Biochemist: This site mixes exposed hydrophobic side chains with glutamates and lysines, so a binder has to cover the greasy parts without stranding the charges. The target is a CooT family nickel-binding protein from a Candidatus Bathyarchaeota archaeon, and the binder is an antibody Fv, numbered sequentially along each chain.

Target: MCLLKVYVEEDAGRRLVARDIVFISKEGESIKLKGIEFEEKTLMNVDVFSIDALNSVLILKKRNES

Starting design: VH: QVQLVQSGAEVKKPGSSVKVSCKASGGSFSGYYIAISWVRQAPGQGLEWMGGILPRYGTTNYAQKFQGRVTITADESTSTAYMELSSLRSEDTAVYYCARYNLPTDTDVWGQGTTVTVSS VL: DIQMTQSPSSVSTSVGDRVTITCRASQDIDNNLAWYQQKPGKAPKLLIYDASKLQSGVPSRFSGSGSGTDFTLTISTLQPEDFATYYCQQLKSRSRTFGGGTKVDIK

Structural biologist: Every structure and outcome here is computed, with no experimental check. Initially, the heavy chain covers the target's hydrophobic patch, while the light chain meets mostly polar and charged residues. Each design is compared with the best so far, the reference.

Biochemist: Will heavy-chain Y32G, Y33F and Y57T with light-chain L91D let the binder engage more strongly?

Structural biologist: No, less strongly, the prediction says. In the reference, those tyrosines cover target residues including Val22, Phe23 and Ile36, and heavy-chain Tyr33 hydrogen-bonds to the target's Gly35 backbone. Removing two rings and a hydroxyl plausibly costs contact, but the variant has no reliable placement, and no single swap can be blamed.

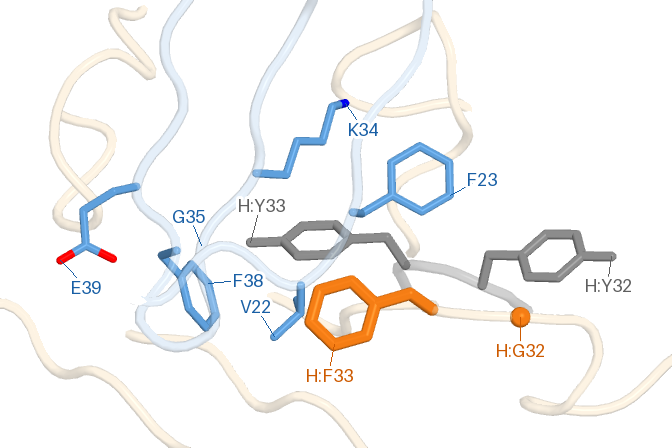
Heavy-chain Y33F and Y32G on the earlier pose near target Val22, Phe23 and Gly35, with old side chains gray, new ones orange and target residues blue. The close-ups each come from a single predicted structure, whose polar contacts are dashed; a bond that most other predictions lack is treated as absent in the text.

Biochemist: Is it true that heavy-chain Y32W, G52S, T59D and L103P would leave binding unaffected?

Structural biologist: No, predicted binding drops. The original residues meet target Phe23, Phe38, Ile36 and Lys34 respectively, the glycine only faintly. Aspartate may be a poor neighbour for the target's hydrophobic Ile36, though the new arrangement is too uncertain to tell.

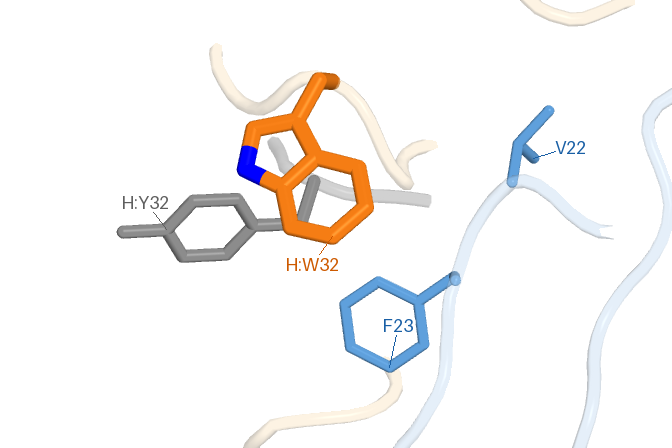
Heavy-chain Y32W on the earlier pose, beside target Val22 and Phe23.

Biochemist: True or false: relative to the reference, light-chain R96V would favor binding.

Structural biologist: False; it is predicted to disfavor binding. Arginine lies against target Phe38, hydrogen-bonds to its backbone and forms a salt bridge with target Glu40. No dependable pose emerges with valine, which is short and can supply neither polar interaction.

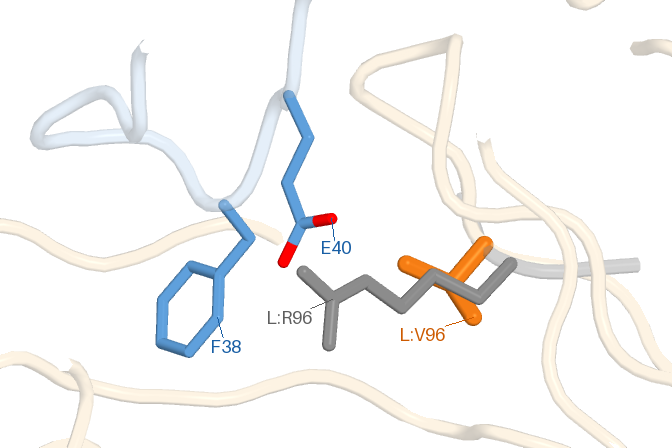
Light-chain R96V with target Phe38 and Glu40.

Biochemist: Would light-chain K92R disrupt binding?

Structural biologist: No, modelled binding looks undisturbed. Both residues pair backbone to backbone with target Glu40, and both put positive charge near target Lys41. Arginine adds a hydrogen bond to that glutamate's backbone but loses packing against it, apparently an even trade. The reference stays.

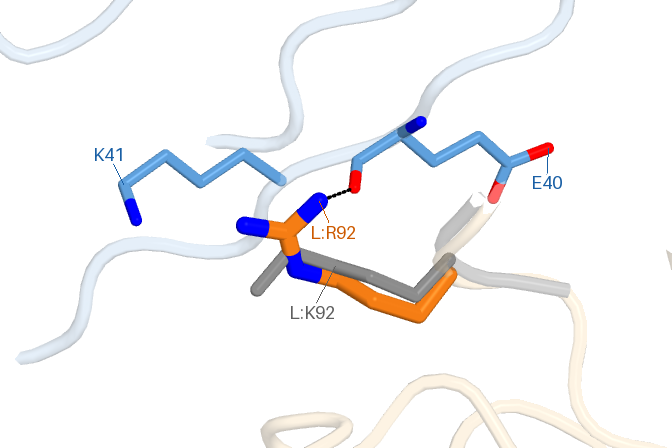
Light-chain K92R with target Glu40 and Lys41.

Biochemist: How's binding affected by heavy-chain Y57T alone?

Structural biologist: Negatively, in the prediction. The tyrosine rests against target Met1, Val22 and Ile36. The variant cannot be placed with confidence, but threonine is probably too small to span that hydrophobic cluster.

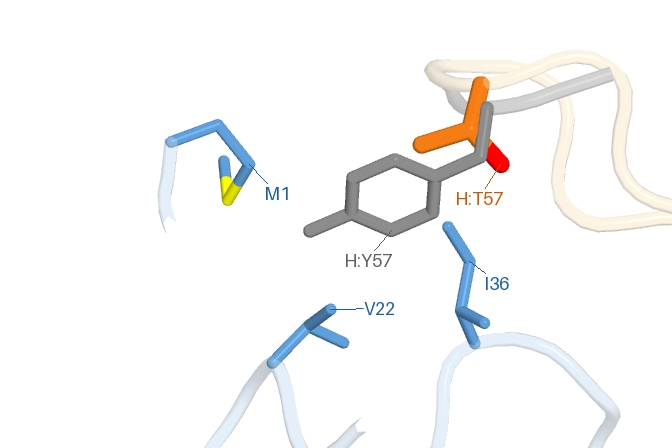
Heavy-chain Y57T on the earlier pose, near target Met1, Val22 and Ile36.

Biochemist: Will heavy-chain I36P, Y57E and N61S with light-chain N31I strengthen engagement?

Structural biologist: No, it is expected to weaken. Charge replaces that same ring, and the swaps remove asparagines that hydrogen-bond to the target's Glu37 backbone and Thr42. Proline could also distort the heavy chain. Without a trustworthy pose, these remain possibilities.

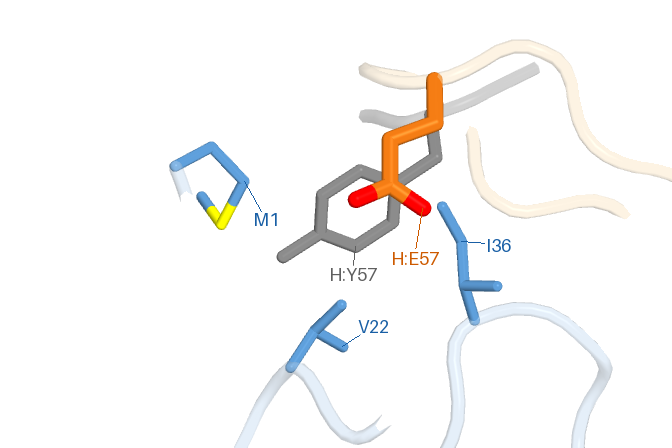
Heavy-chain Y57E on the earlier pose, near target Met1, Val22 and Ile36.

Biochemist: Is it true that light-chain D30Q and L91N would leave binding unaffected?

Structural biologist: Yes, essentially unaffected, as computed. Glutamine preserves aspartate's hydrogen bond to the target's Thr42 backbone, and asparagine, like leucine, only grazes target Phe38 and Glu40. Light-chain Asn32 loses its bond to target Lys32 without evident cost. Neither swap is kept.

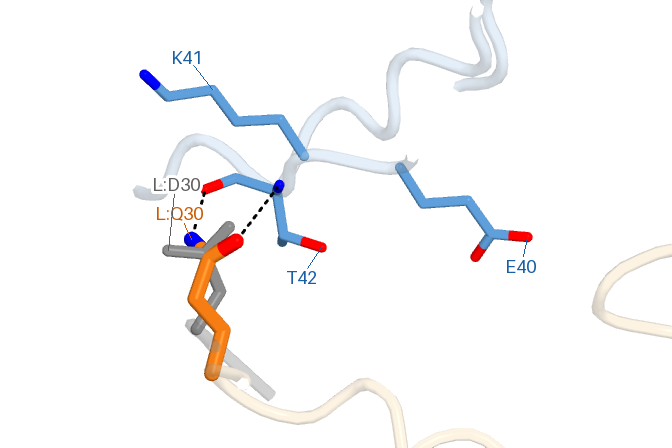
Light-chain D30Q with target Glu40, Lys41 and Thr42.

Biochemist: True or false: heavy-chain Y57R would favor binding.

Structural biologist: False; predicted binding weakens, and the new contacts are uncertain. Arginine has length, but like threonine it lacks an aromatic ring. I infer that target Met1, Val22 and Ile36 prefer a broad, uncharged surface.

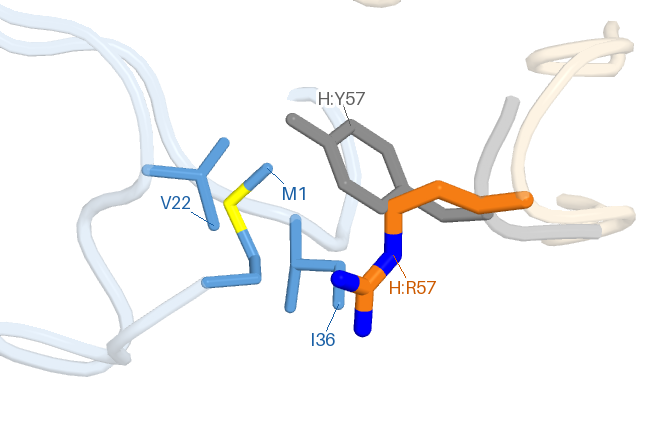
Heavy-chain Y57R on the earlier pose, near target Met1, Val22 and Ile36.

Biochemist: Would heavy-chain I36T, L54M and T59E with light-chain D30R disrupt binding?

Structural biologist: Yes, modelled binding suffers. In the reference, heavy-chain Leu54 touches target Ile36 and Phe38, and heavy-chain Thr59 bonds to the target's Ile36 backbone. Glutamate there might repel target Glu37, but no reliable structure supports that or separates the swaps.

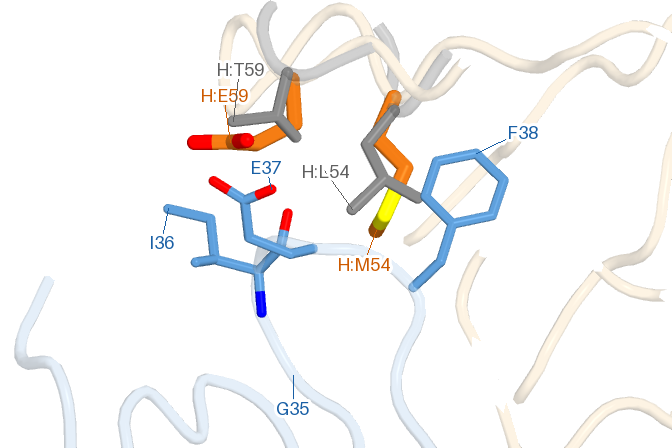
Heavy-chain L54M and T59E on the earlier pose, near target Ile36, Glu37 and Phe38.

Biochemist: How's binding affected by heavy-chain I36V and N102D with light-chain D30V and S93D?

Structural biologist: Positively, by prediction, and this becomes the reference. Light-chain Val30 trades a hydrogen bond to the target's backbone for packing against Thr42 and Met44, whose nonpolar surfaces suit valine. The other swapped residues make little or no contact.

Elsewhere, heavy-chain Trp49 reaches target Phe38, and heavy-chain Leu103 and Asp106 gain a backbone hydrogen bond and a salt bridge, respectively, with target Lys34. Heavy-chain Tyr32 and Tyr33 lose some packing. The credit belongs to the four swaps together.

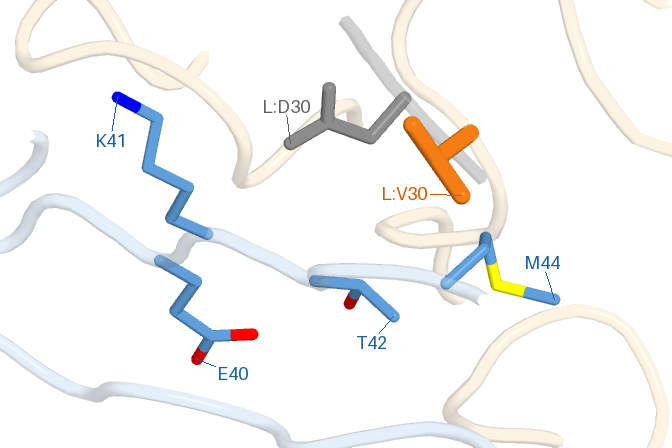
Light-chain D30V with target Thr42 and Met44.

Biochemist: Will heavy-chain T59V with light-chain L91K let the binder engage more strongly?

Structural biologist: Yes, more strongly in the prediction, so both carry forward. Valine still touches target Ile36 but gives up threonine's hydrogen bond. Lysine keeps the packing and backbone bond that leucine now makes with target Glu40, and light-chain Arg96 regains its salt bridge there. Extra positive charge near that glutamate may help.

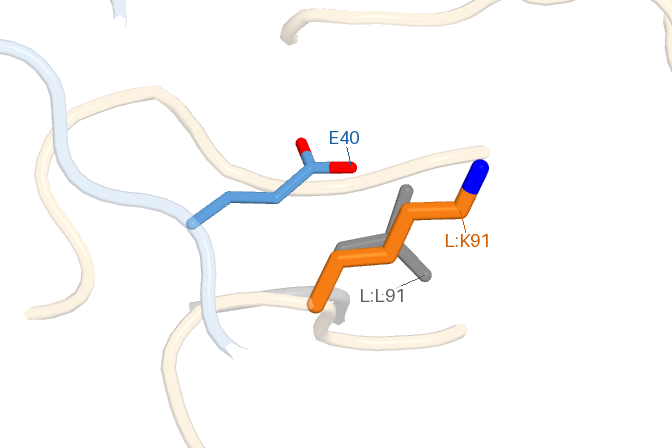
Light-chain L91K with target Glu40.

Biochemist: Is it true that heavy-chain G52L and L54V with light-chain K92Q and D93N would leave binding unaffected?

Structural biologist: No, computed binding falls sharply. Heavy-chain Val54 keeps target Phe38 but loses Ile36, and light-chain Gln92 loses the backbone bond to target Glu40. Target Phe38 also exchanges heavy-chain Trp49 and Asn61 and light-chain Arg96 for heavy-chain Tyr101 and Leu103. Putting leucine where a glycine sits beside that ring may force the rearrangement.

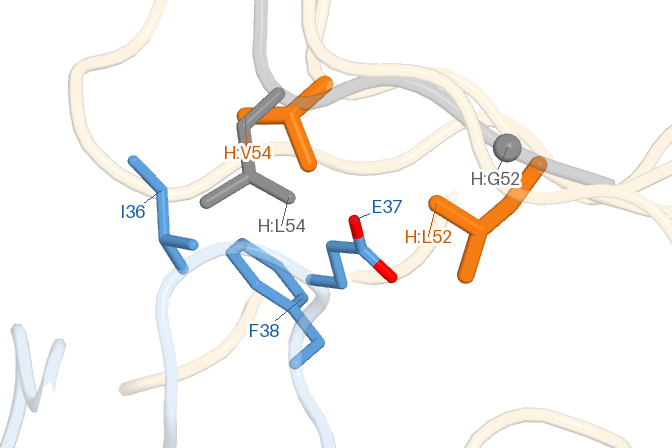
Heavy-chain L54V and G52L with target Ile36, Glu37 and Phe38.

Biochemist: True or false: heavy-chain V59T would favor binding.

Structural biologist: True, as predicted, and it gives the new reference. Threonine is about valine's size, but its hydroxyl restores the bond to the target's Ile36 backbone, and it also touches target Glu37. This implies that light-chain L91K drives the gain in its pairing with heavy-chain T59V.

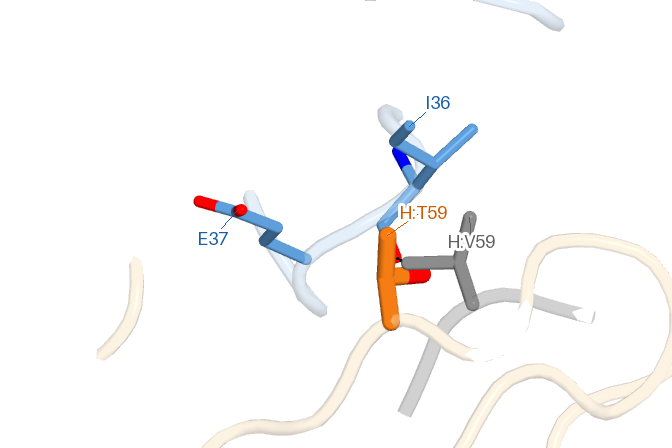
Heavy-chain V59T with target Ile36 and Glu37.

Biochemist: Would heavy-chain G52L and T59L disrupt binding?

Structural biologist: Yes, severely, according to the prediction, which finds no convincing pose. One leucine cannot make threonine's hydrogen bond to target Ile36, and the other may crowd target Phe38 where glycine leaves room.

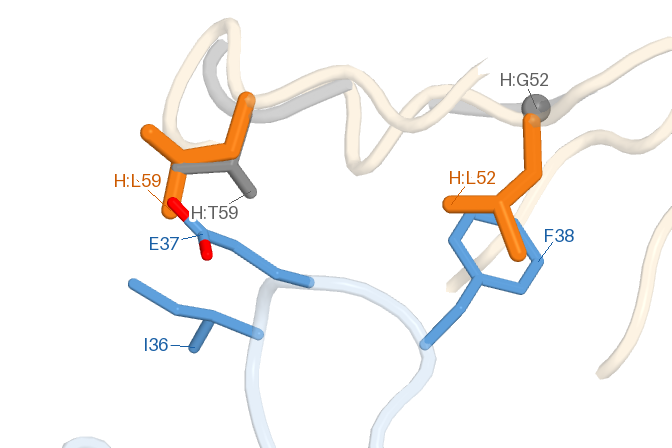
Heavy-chain T59L and G52L on the earlier pose, near target Ile36, Glu37 and Phe38.

Biochemist: How's binding affected by heavy-chain Y57P?

Structural biologist: Very negatively, as modelled. Tyrosine lies against target Ile36, whereas proline meets target Met1. Heavy-chain Trp49 and Thr59 also lose their packing with target Phe38 and Glu37, respectively. Beyond removing the aromatic ring, proline may reshape the loop by restricting its backbone.

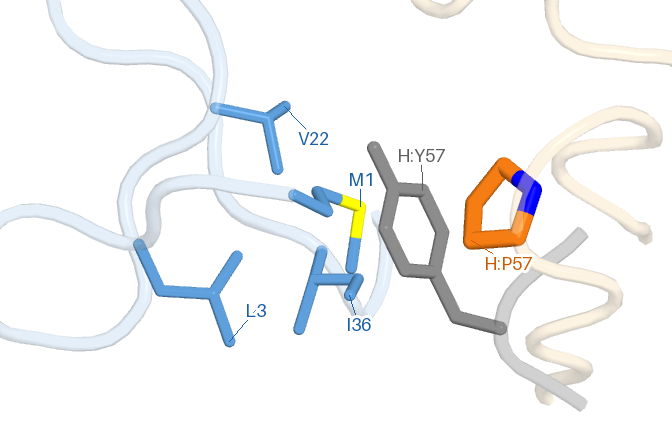
Heavy-chain Y57P with target Met1, Leu3, Val22 and Ile36.

Biochemist: Will heavy-chain D106E with light-chain D50W strengthen engagement?

Structural biologist: No, weaker binding is expected. Heavy-chain Glu106 retains the salt bridge to target Lys34. Tryptophan lies against target Glu27 and Lys32, removing aspartate's repulsion with the former but also its salt bridge to the latter. Light-chain Lys91 loses its bridge to target Glu40 too, so the added packing seemingly fails to repay the lost charge pairs.

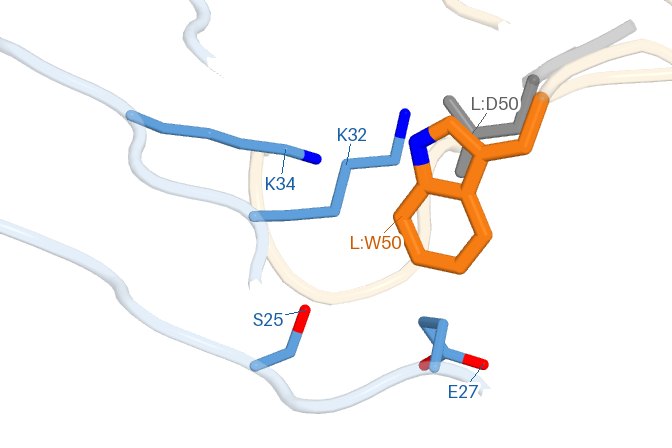
Light-chain D50W with target Glu27, Lys32 and Lys34.

Biochemist: Is it true that heavy-chain G52Q with light-chain D50E would leave binding unaffected?

Structural biologist: No, predicted binding drops steeply, with no reliable placement. Glutamate keeps the charge that pairs with target Lys32, though its extra length could spoil the geometry. Glutamine adds bulk beside target Phe38. Every design replacing heavy-chain Gly52 fares worse, but always with other swaps present.

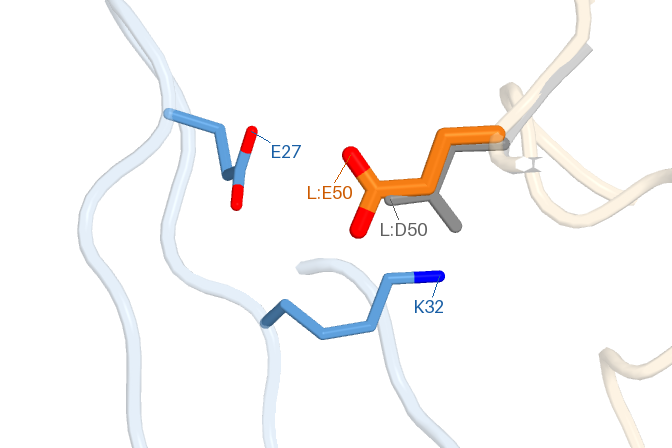
Light-chain D50E on the earlier pose, near target Glu27 and Lys32.

Biochemist: Which design is best overall?

Structural biologist: The one carrying heavy-chain I36V and N102D and light-chain D30V, L91K and S93D, with heavy-chain Thr59 restored. It is predicted to bind far better than the start, with moderate confidence in its interface.

Final design: VH: QVQLVQSGAEVKKPGSSVKVSCKASGGSFSGYYIAVSWVRQAPGQGLEWMGGILPRYGTTNYAQKFQGRVTITADESTSTAYMELSSLRSEDTAVYYCARYDLPTDTDVWGQGTTVTVSS VL: DIQMTQSPSSVSTSVGDRVTITCRASQDIVNNLAWYQQKPGKAPKLLIYDASKLQSGVPSRFSGSGSGTDFTLTISTLQPEDFATYYCQQKKDRSRTFGGGTKVDIK

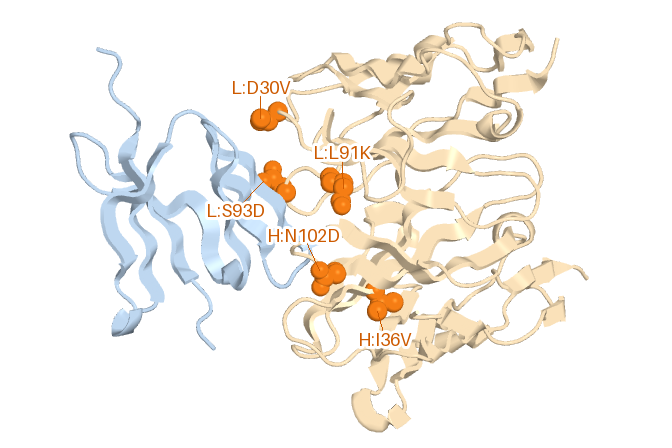
The whole final complex, with the target pale blue, the binder pale orange and side chains differing from the start as orange spheres.

Biochemist: So what does this target want from a binder?

Structural biologist: The predictions favor close hydrophobic cover over target Ile36 and Phe38. On the heavy chain, that means an aromatic Tyr57, packing from Trp49 and Leu54, a small hydrogen-bonding Thr59, and probably the space left by Gly52.

On the light chain, they favor a long, hydrogen-bonding Arg96 against target Phe38 and a positive Lys91 facing target Glu40. The best design also sets light-chain Val30 against target Thr42 and Met44, and pairs light-chain Asp50 and heavy-chain Asp106 with target Lys32 and Lys34, though those contributions are not isolated.

They argue against small, charged or proline replacements for heavy-chain Tyr57, losing the hydroxyl of heavy-chain Thr59, and valine for light-chain Arg96. More tentatively, avoid bulk at heavy-chain Gly52 and trading a salt bridge for a larger ring.